# Side-chain changes in a minibinder for a winged helix protein

The starting design was a 92-residue minibinder whose first helix lay along a largely helical face of its target, a winged helix DNA-binding domain-containing protein from Eubacteriales. All structures and binding effects described here were computational predictions.

Target: MAERNEMDISIDKFIHEPARLLILAHLATKEASEVSFNDLKSALDMTAGNLSVQLRNLEEVGYIKVDKAIEKRKTVTRVSMKPQGYEAFMQYLDNMEKIIRTIKD

Starting design: NDDEEDSEEDKKKKKKRELKEELLSQTVLIIMYVFRVFMRRLEEALAKGASDEKIEKIVRGYLAFVKKMKKKFPEKSEILKNLKKIFLKKAQ

The two are predicted to dock like this:
Amino acid sequence: MAERNEMDISIDKFIHEPARLLILAHLATKEASEVSFNDLKSALDMTAGNLSVQLRNLEEVGYIKVDKAIEKRKTVTRVSMKPQGYEAFMQYLDNMEKIIRTIKD
Amino acid sequence: NDDEEDSEEDKKKKKKRELKEELLSQTVLIIMYVFRVFMRRLEEALAKGASDEKIEKIVRGYLAFVKKMKKKFPEKSEILKNLKKIFLKKAQ
């Protein structure tokens, strides 16, 4: 007899956090291309401190690449999506779709 | 008594409904954000007098996003259709 198991469909709570979600959504529009810290900050309407924390968190889990350089006495920070991050974001969207379809009104 | 208390089953059902509503709201959040990103790129390119090739690349990028989101979230097809109309009108 086949085992009776309910399918487990879960949302990645790390990606579900609105600030990280929109950072990943933004980077997905750029594929592998870089985006500056200032462009992200402006588009997301975030403080620099909060954005810095979120980018650090995303970098630590391997979803994004953060490149910092000093150019003409200024720190220039550029951000890009890594393949692992894109895959995780797409899986998050797939899981959202599945959960929405499973929960009836 | 007509309203004694919520069961654990009712609390679980309420949590699932709240989750679905939250996920639908997050879907709208993504849709609106990406629309704004592409609209800004389009507007900046038009203001700079960008080539037809550059404008077409921006438009193709947005249309690809719309197509993908309509497939994943058919419940949001109307908002995606309306935003696409606004976007294409600006691109003309």

Binder Leu19, Leu23, Leu24 and loop residue Phe73 covered a hydrophobic patch around target Met96, Ile99 and Ile100. Further along the first helix, Tyr33 rested among target Leu22, His26, Ala43 and Leu44. Each candidate was made from the best design so far, called the parent, and compared with it.

Candidate 1. Given Lys16Gln and Gln26Ala, the binder was predicted to bind more strongly. Position 16 kept its contact with target Ile103. Gln26 had hydrogen-bonded to the backbone of target His16 and leaned on Leu21, whereas alanine only grazed them. A small side chain may have fitted more easily, though neither change was isolated. This candidate became the parent.

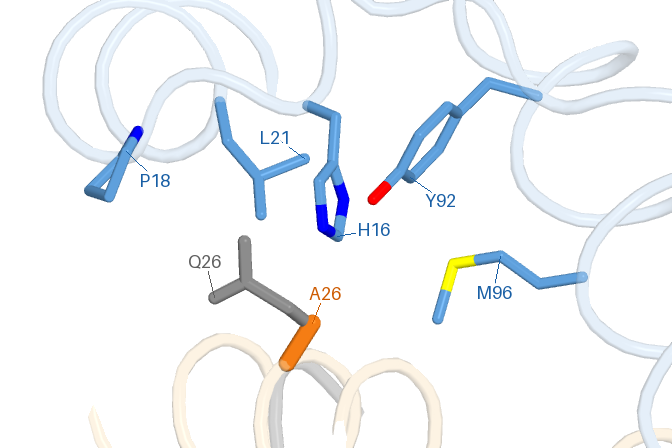
Gln26Ala near target His16, Leu21, Tyr92 and Met96, with the old side chain gray, the new one orange and target residues blue. Only one of the repeated predictions is pictured each time, with dashes for its possible hydrogen bonds; the description keeps to bonds found in a majority of the models.

Candidate 2. For Leu23Asp, Thr27Phe, Lys72His and Pro74Glu, the computed result was a large loss in binding. The binder could not be placed reliably. Leu23 had nestled among target Ile11, Met96, Ile99 and Ile100, where burying a charge would probably be costly. Lys72, on the second helix, had formed a salt bridge with target Asp94.

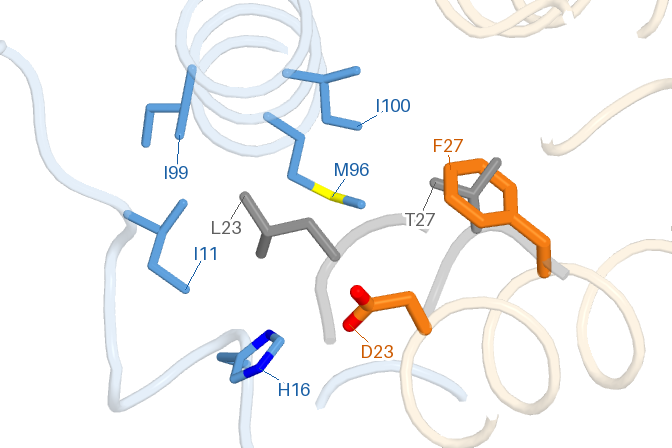
Leu23Asp and Thr27Phe, overlaid on the parent's pose, near target Ile11, Met96, Ile99 and Ile100.

Candidate 3. The Phe38Asn, Pro74Ala and Glu75His variant seemed, as modelled, to bind far less strongly. Asparagine lost the contact Phe38 had made with target Thr29, and binder Val37 and Arg41 also lost contacts, suggesting that this end of the helix had loosened. Neither new loop residue, at 74 or 75, engaged the target.

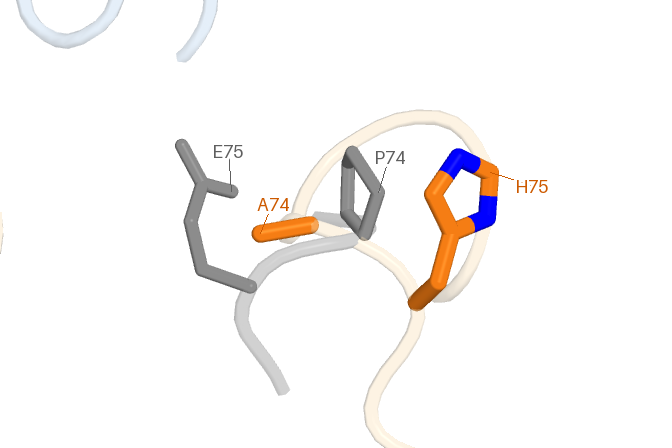
Glu75His and Pro74Ala, with the parent overlaid on the new pose and no target residue close enough to draw.

Candidate 4. With Ala26Lys, Thr27Ile, Leu29Phe and Glu75His, the predicted grip was much worse. Lys26 pressed against target His16, Leu21 and Met96, Ile27 met Met96, Phe29 kept the contact with Leu22, and His75 reached Arg101. However, binder Phe73 lost target Met96 and Ile100, so the added bulk may have displaced an existing anchor.

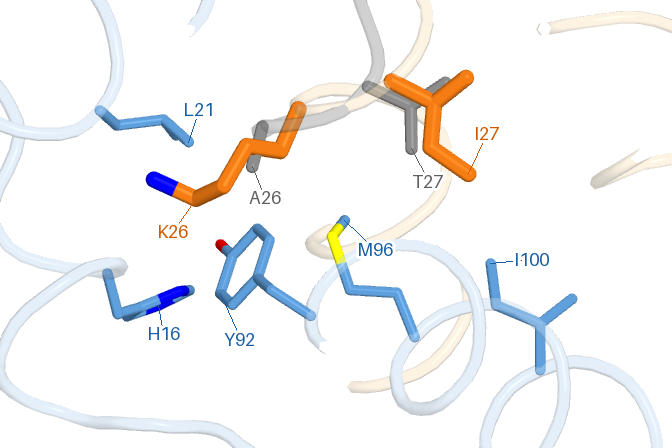
Ala26Lys and Thr27Ile near target His16, Leu21, Met96 and Ile100.

Candidate 5. Once changed by Ile30Val, Tyr33Phe, Arg40Lys and Arg41Trp, the binder was expected to bind far more weakly. No dependable arrangement emerged. Phenylalanine lacked the hydroxyl with which Tyr33 could hydrogen-bond to target His26, and tryptophan was unlikely to reproduce Arg41's bonds to target Thr29. The individual effects could not be separated.

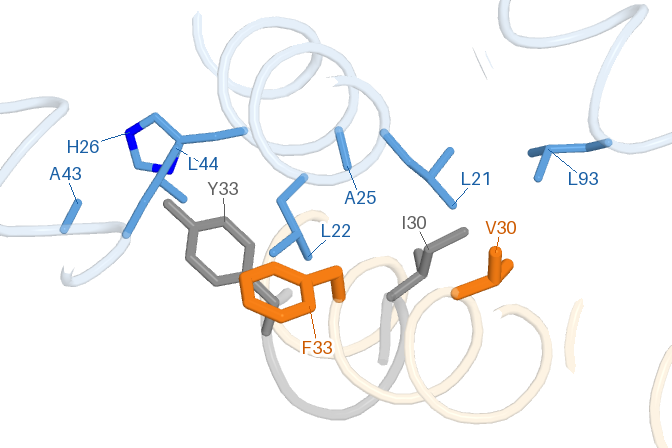
Tyr33Phe and Ile30Val near target Leu21, Leu22, His26 and Leu44.

Candidate 6. Binding was computed for Ile30Lys with Lys71Arg and fell far below the parent's. The binder's position was uncertain. Ile30 had lain against target Leu21, whereas Lys71 had made no lasting contact, so the charge introduced at a hydrophobic site was the likelier cause.

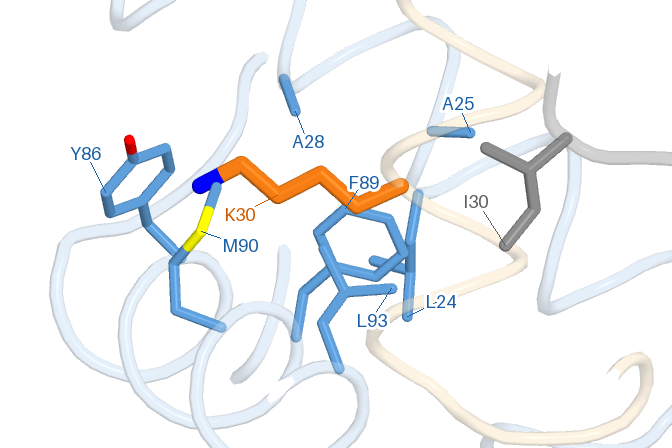
Ile30Lys, overlaid on the parent's pose, near target Ala25, Phe89 and Leu93.

Candidate 7. The Tyr33Trp and Arg41Glu variant appeared in the prediction to bind much less strongly. Tryptophan kept tyrosine's neighbors and added target Ala25, but lost the hydrogen bond to His26. Glu41 turned a like-charge encounter with target Lys30 into a salt bridge, while giving up the bonds to Thr29. The lost hydrogen bonds may have outweighed the improved charge pairing.

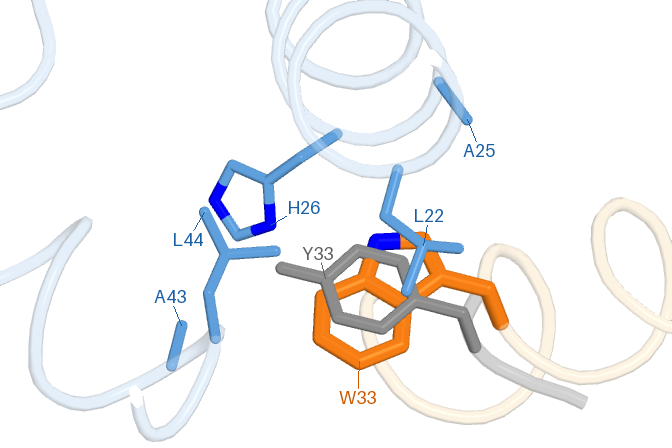
Tyr33Trp near target Leu22, Ala25, His26, Ala43 and Leu44.

Candidate 8. With Lys12Val, Ala26Leu, Phe38Ile and Arg41Ala, the modelled hold on the target weakened sharply. Position 12 stayed out of contact and Ile38 still met target Thr29, but Ala41 abandoned the hydrogen bonds there. Leu26 contacted target Leu21 while binder Leu23 lost target Ile11, possibly another sign of crowding at position 26.

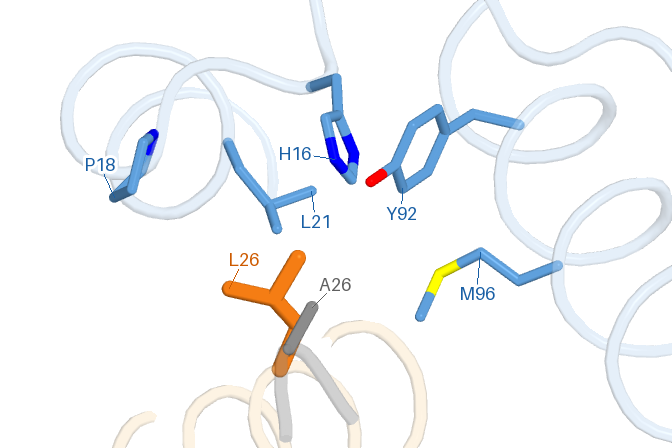
Ala26Leu near target His16, Leu21, Tyr92 and Met96.

Candidate 9. Changing the parent by Leu19Ile and Phe73Ile was predicted to weaken binding greatly. Ile19 kept target Ile103 but lost Ile99. Ile73 made none of the aromatic ring's contacts with target Met96, Glu97 and Ile100. Both replacements were hydrophobic, suggesting that shape and reach also mattered on this patch.

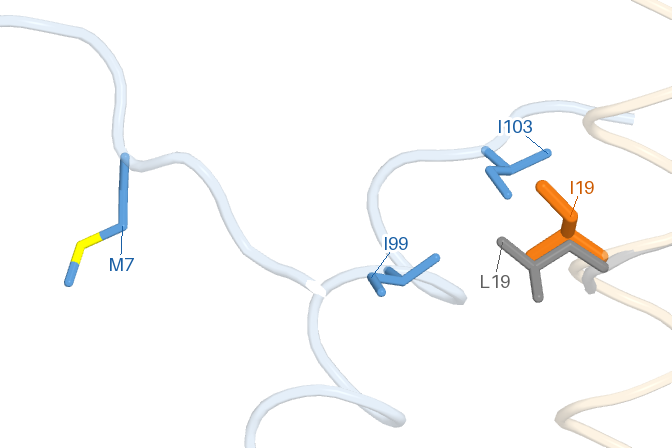
Leu19Ile near target Met7, Ile99 and Ile103.

Candidate 10. For Glu9Gln, Leu24Phe, Leu29Met and Ile30Trp, the computed outcome was a steep loss relative to the parent. No trustworthy placement was found. Glu9 had been free of the target, but Leu24, Leu29 and Ile30 had touched target Ile100, Leu22 and Leu21, respectively. The large rings may not have fitted those spaces.

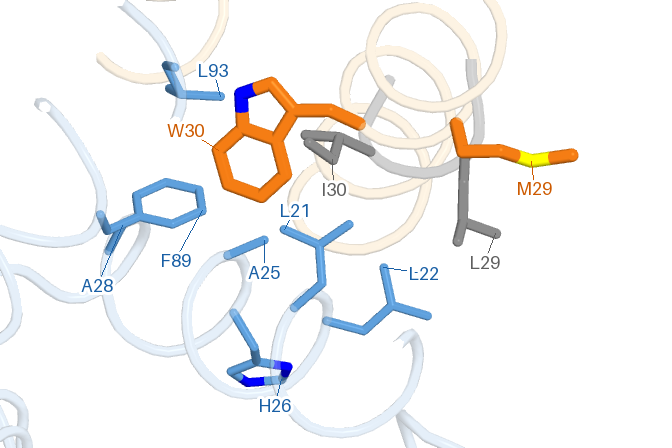
Ile30Trp and Leu29Met, overlaid on the parent's pose, near target Leu21, Leu22 and Ala25.

Candidate 11. The Glu22Lys and Leu23Ile variant seemed, by prediction, to bind far more weakly. Ile23 retained leucine's hydrophobic partners, whereas Lys22 lost glutamate's hydrogen bond and other contact with target His16. This pointed to a need for an acceptor at position 22, although a poorer isoleucine fit was also possible.

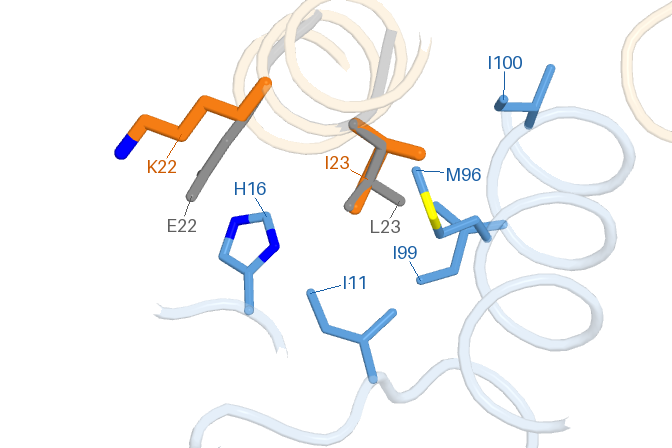
Leu23Ile and Glu22Lys near target Ile11, His16, Met96 and Ile100.

Candidate 12. With Leu24Val and Leu29Ile, the binder was predicted to grip the target less well. Val24 still reached target Ile100, but Ile29 only brushed target Leu22, and binder Tyr33 lost target Ala43. Side chains branching close to the backbone may have filled these sites less well than leucine.

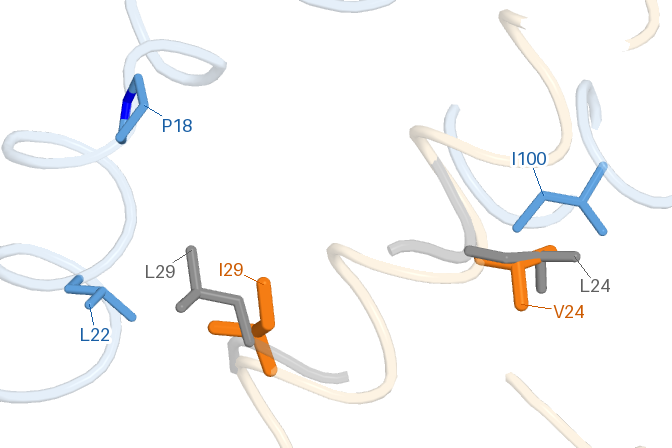
Leu24Val and Leu29Ile near target Pro18, Leu22 and Ile100.

Candidate 13. Given Glu22Lys, Leu24Ile, Tyr33Phe and Phe38His, the binder was expected to bind much less strongly. Its location on the target was unresolved. The changes removed the groups that had hydrogen-bonded to target His16 and His26, a plausible cause, but also altered the residues facing target Ile100 and Thr29.

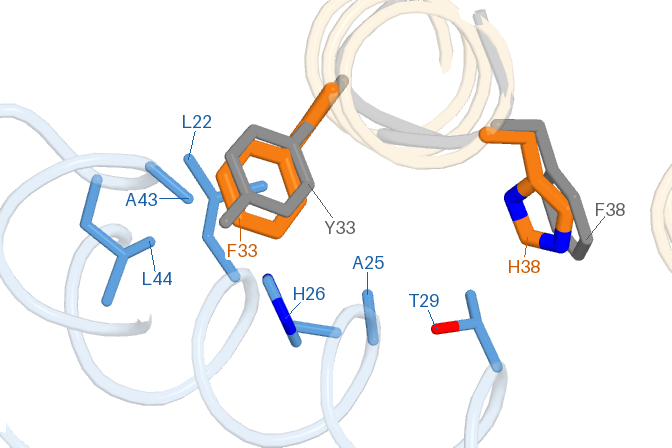
Tyr33Phe and Phe38His, overlaid on the parent's pose, near target Leu22, His26 and Thr29.

Candidate 14. Binding was computed for Phe35Tyr, Val37Leu and Glu43Lys, and the result was a gain. Leu37 kept valine's contact with target His26 and extended to Thr29, while binder positions 35 and 43 stayed off the interface. Leucine's longer reach was a plausible, though not isolated, explanation. Although binder Leu19 lost target Ile103, this candidate became the parent.

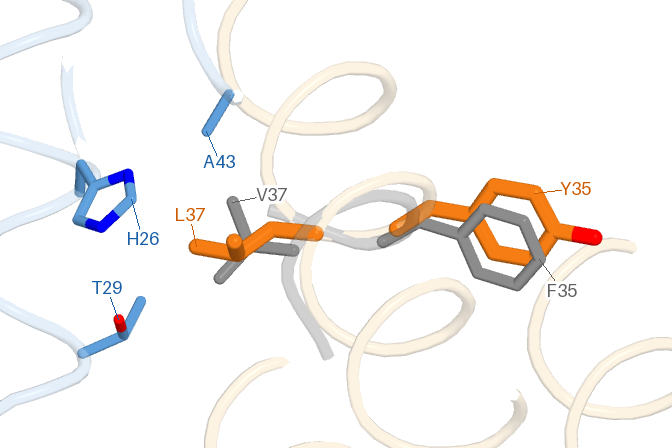
Val37Leu and Phe35Tyr near target His26, Thr29 and Ala43.

Candidate 15. The Glu22Arg, Leu37Lys and Arg40Asn variant appeared, as modelled, to bind far less strongly. It could not be positioned with any certainty. In the parent, Glu22 had hydrogen-bonded to target His16 and Arg40 to target Ser42. Lys37 also put a positive charge at a hydrophobic contact near target Lys30, which was probably unfavorable.

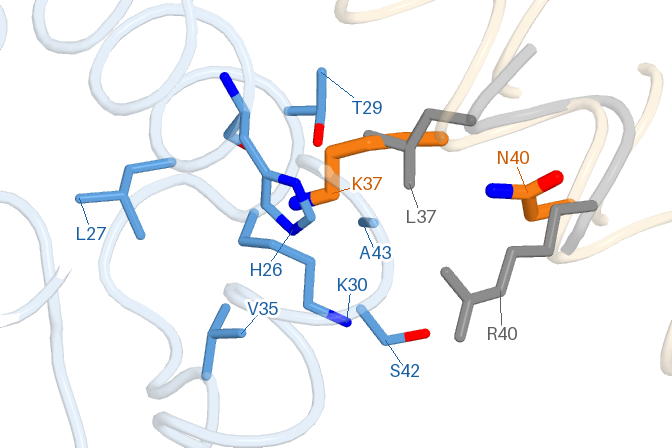
Leu37Lys and Arg40Asn, overlaid on the parent's pose, near target His26, Thr29, Lys30 and Ser42.

Candidate 16. With Lys15Ala, Ile30Val, Arg36Lys and Phe38Tyr, the predicted grip improved. Val30 and Tyr38 preserved the contacts with target Leu21 and Thr29, Lys36 skimmed target Ala43, and Ala15 made no contact. Elsewhere, binder Leu19 regained target Ile103 and Lys72 added a salt bridge to target Glu97. The contacts did not show which change was responsible, but Ile30Val, also present in candidate 5, was evidently tolerable here. These changes were retained.

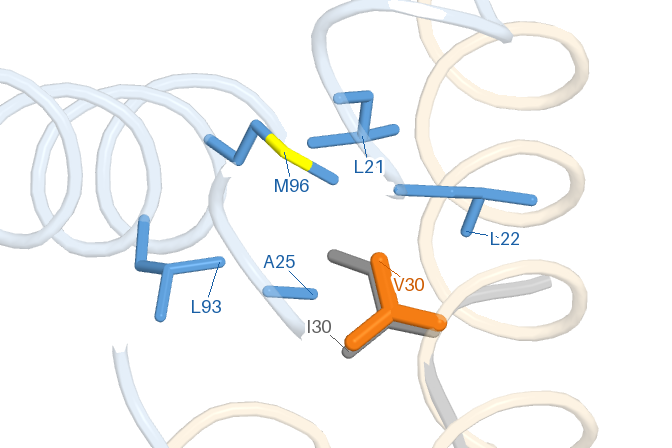
Ile30Val near target Leu21, Ala25, Leu93 and Met96.

Candidate 16, which carried forward the changes of candidates 1 and 14, was the best overall. It had a confidently modelled interface and was predicted to bind far more strongly than the starting design.

Final design: NDDEEDSEEDKKKKAQRELKEELLSATVLVIMYVYKLYMRRLKEALAKGASDEKIEKIVRGYLAFVKKMKKKFPEKSEILKNLKKIFLKKAQ

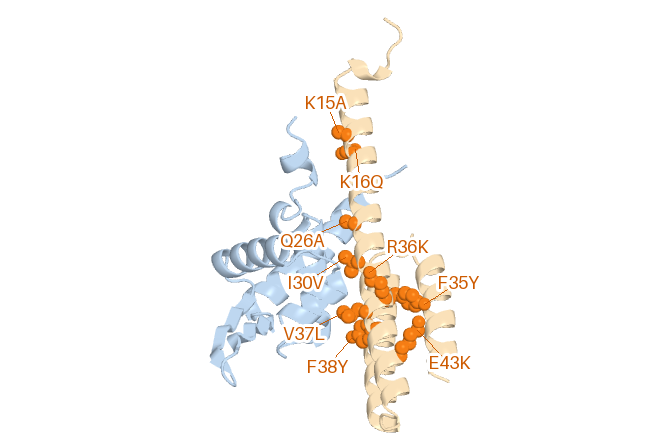
The final complex, with the target pale blue, the binder pale orange and side chains differing from the start as orange spheres.

Because changes always came in groups, the preferences at single positions remained inferences. The predictions favored binder leucines at 19, 23 and 24, together with Phe73, over the target's hydrophobic patch around Ile100. They also favored alanine at 26, leucine at 29, valine or isoleucine at 30, leucine at 37 and phenylalanine or tyrosine at 38. The preferred hydrogen bonds joined binder Glu22, Tyr33 and Arg41 to target His16, His26 and Thr29, respectively. Binder Lys20 and Lys72 supplied salt bridges to the target's Asp105, Asp94 and Glu97.

The predictions argued against charges at binder positions 23, 30 and 37, bulk at 26 and 30, and basic residues at 22. They also disfavored swapping the interface leucines for isoleucine or valine, or giving up the hydrogen bonds at 33 and 41, even in exchange for new contacts.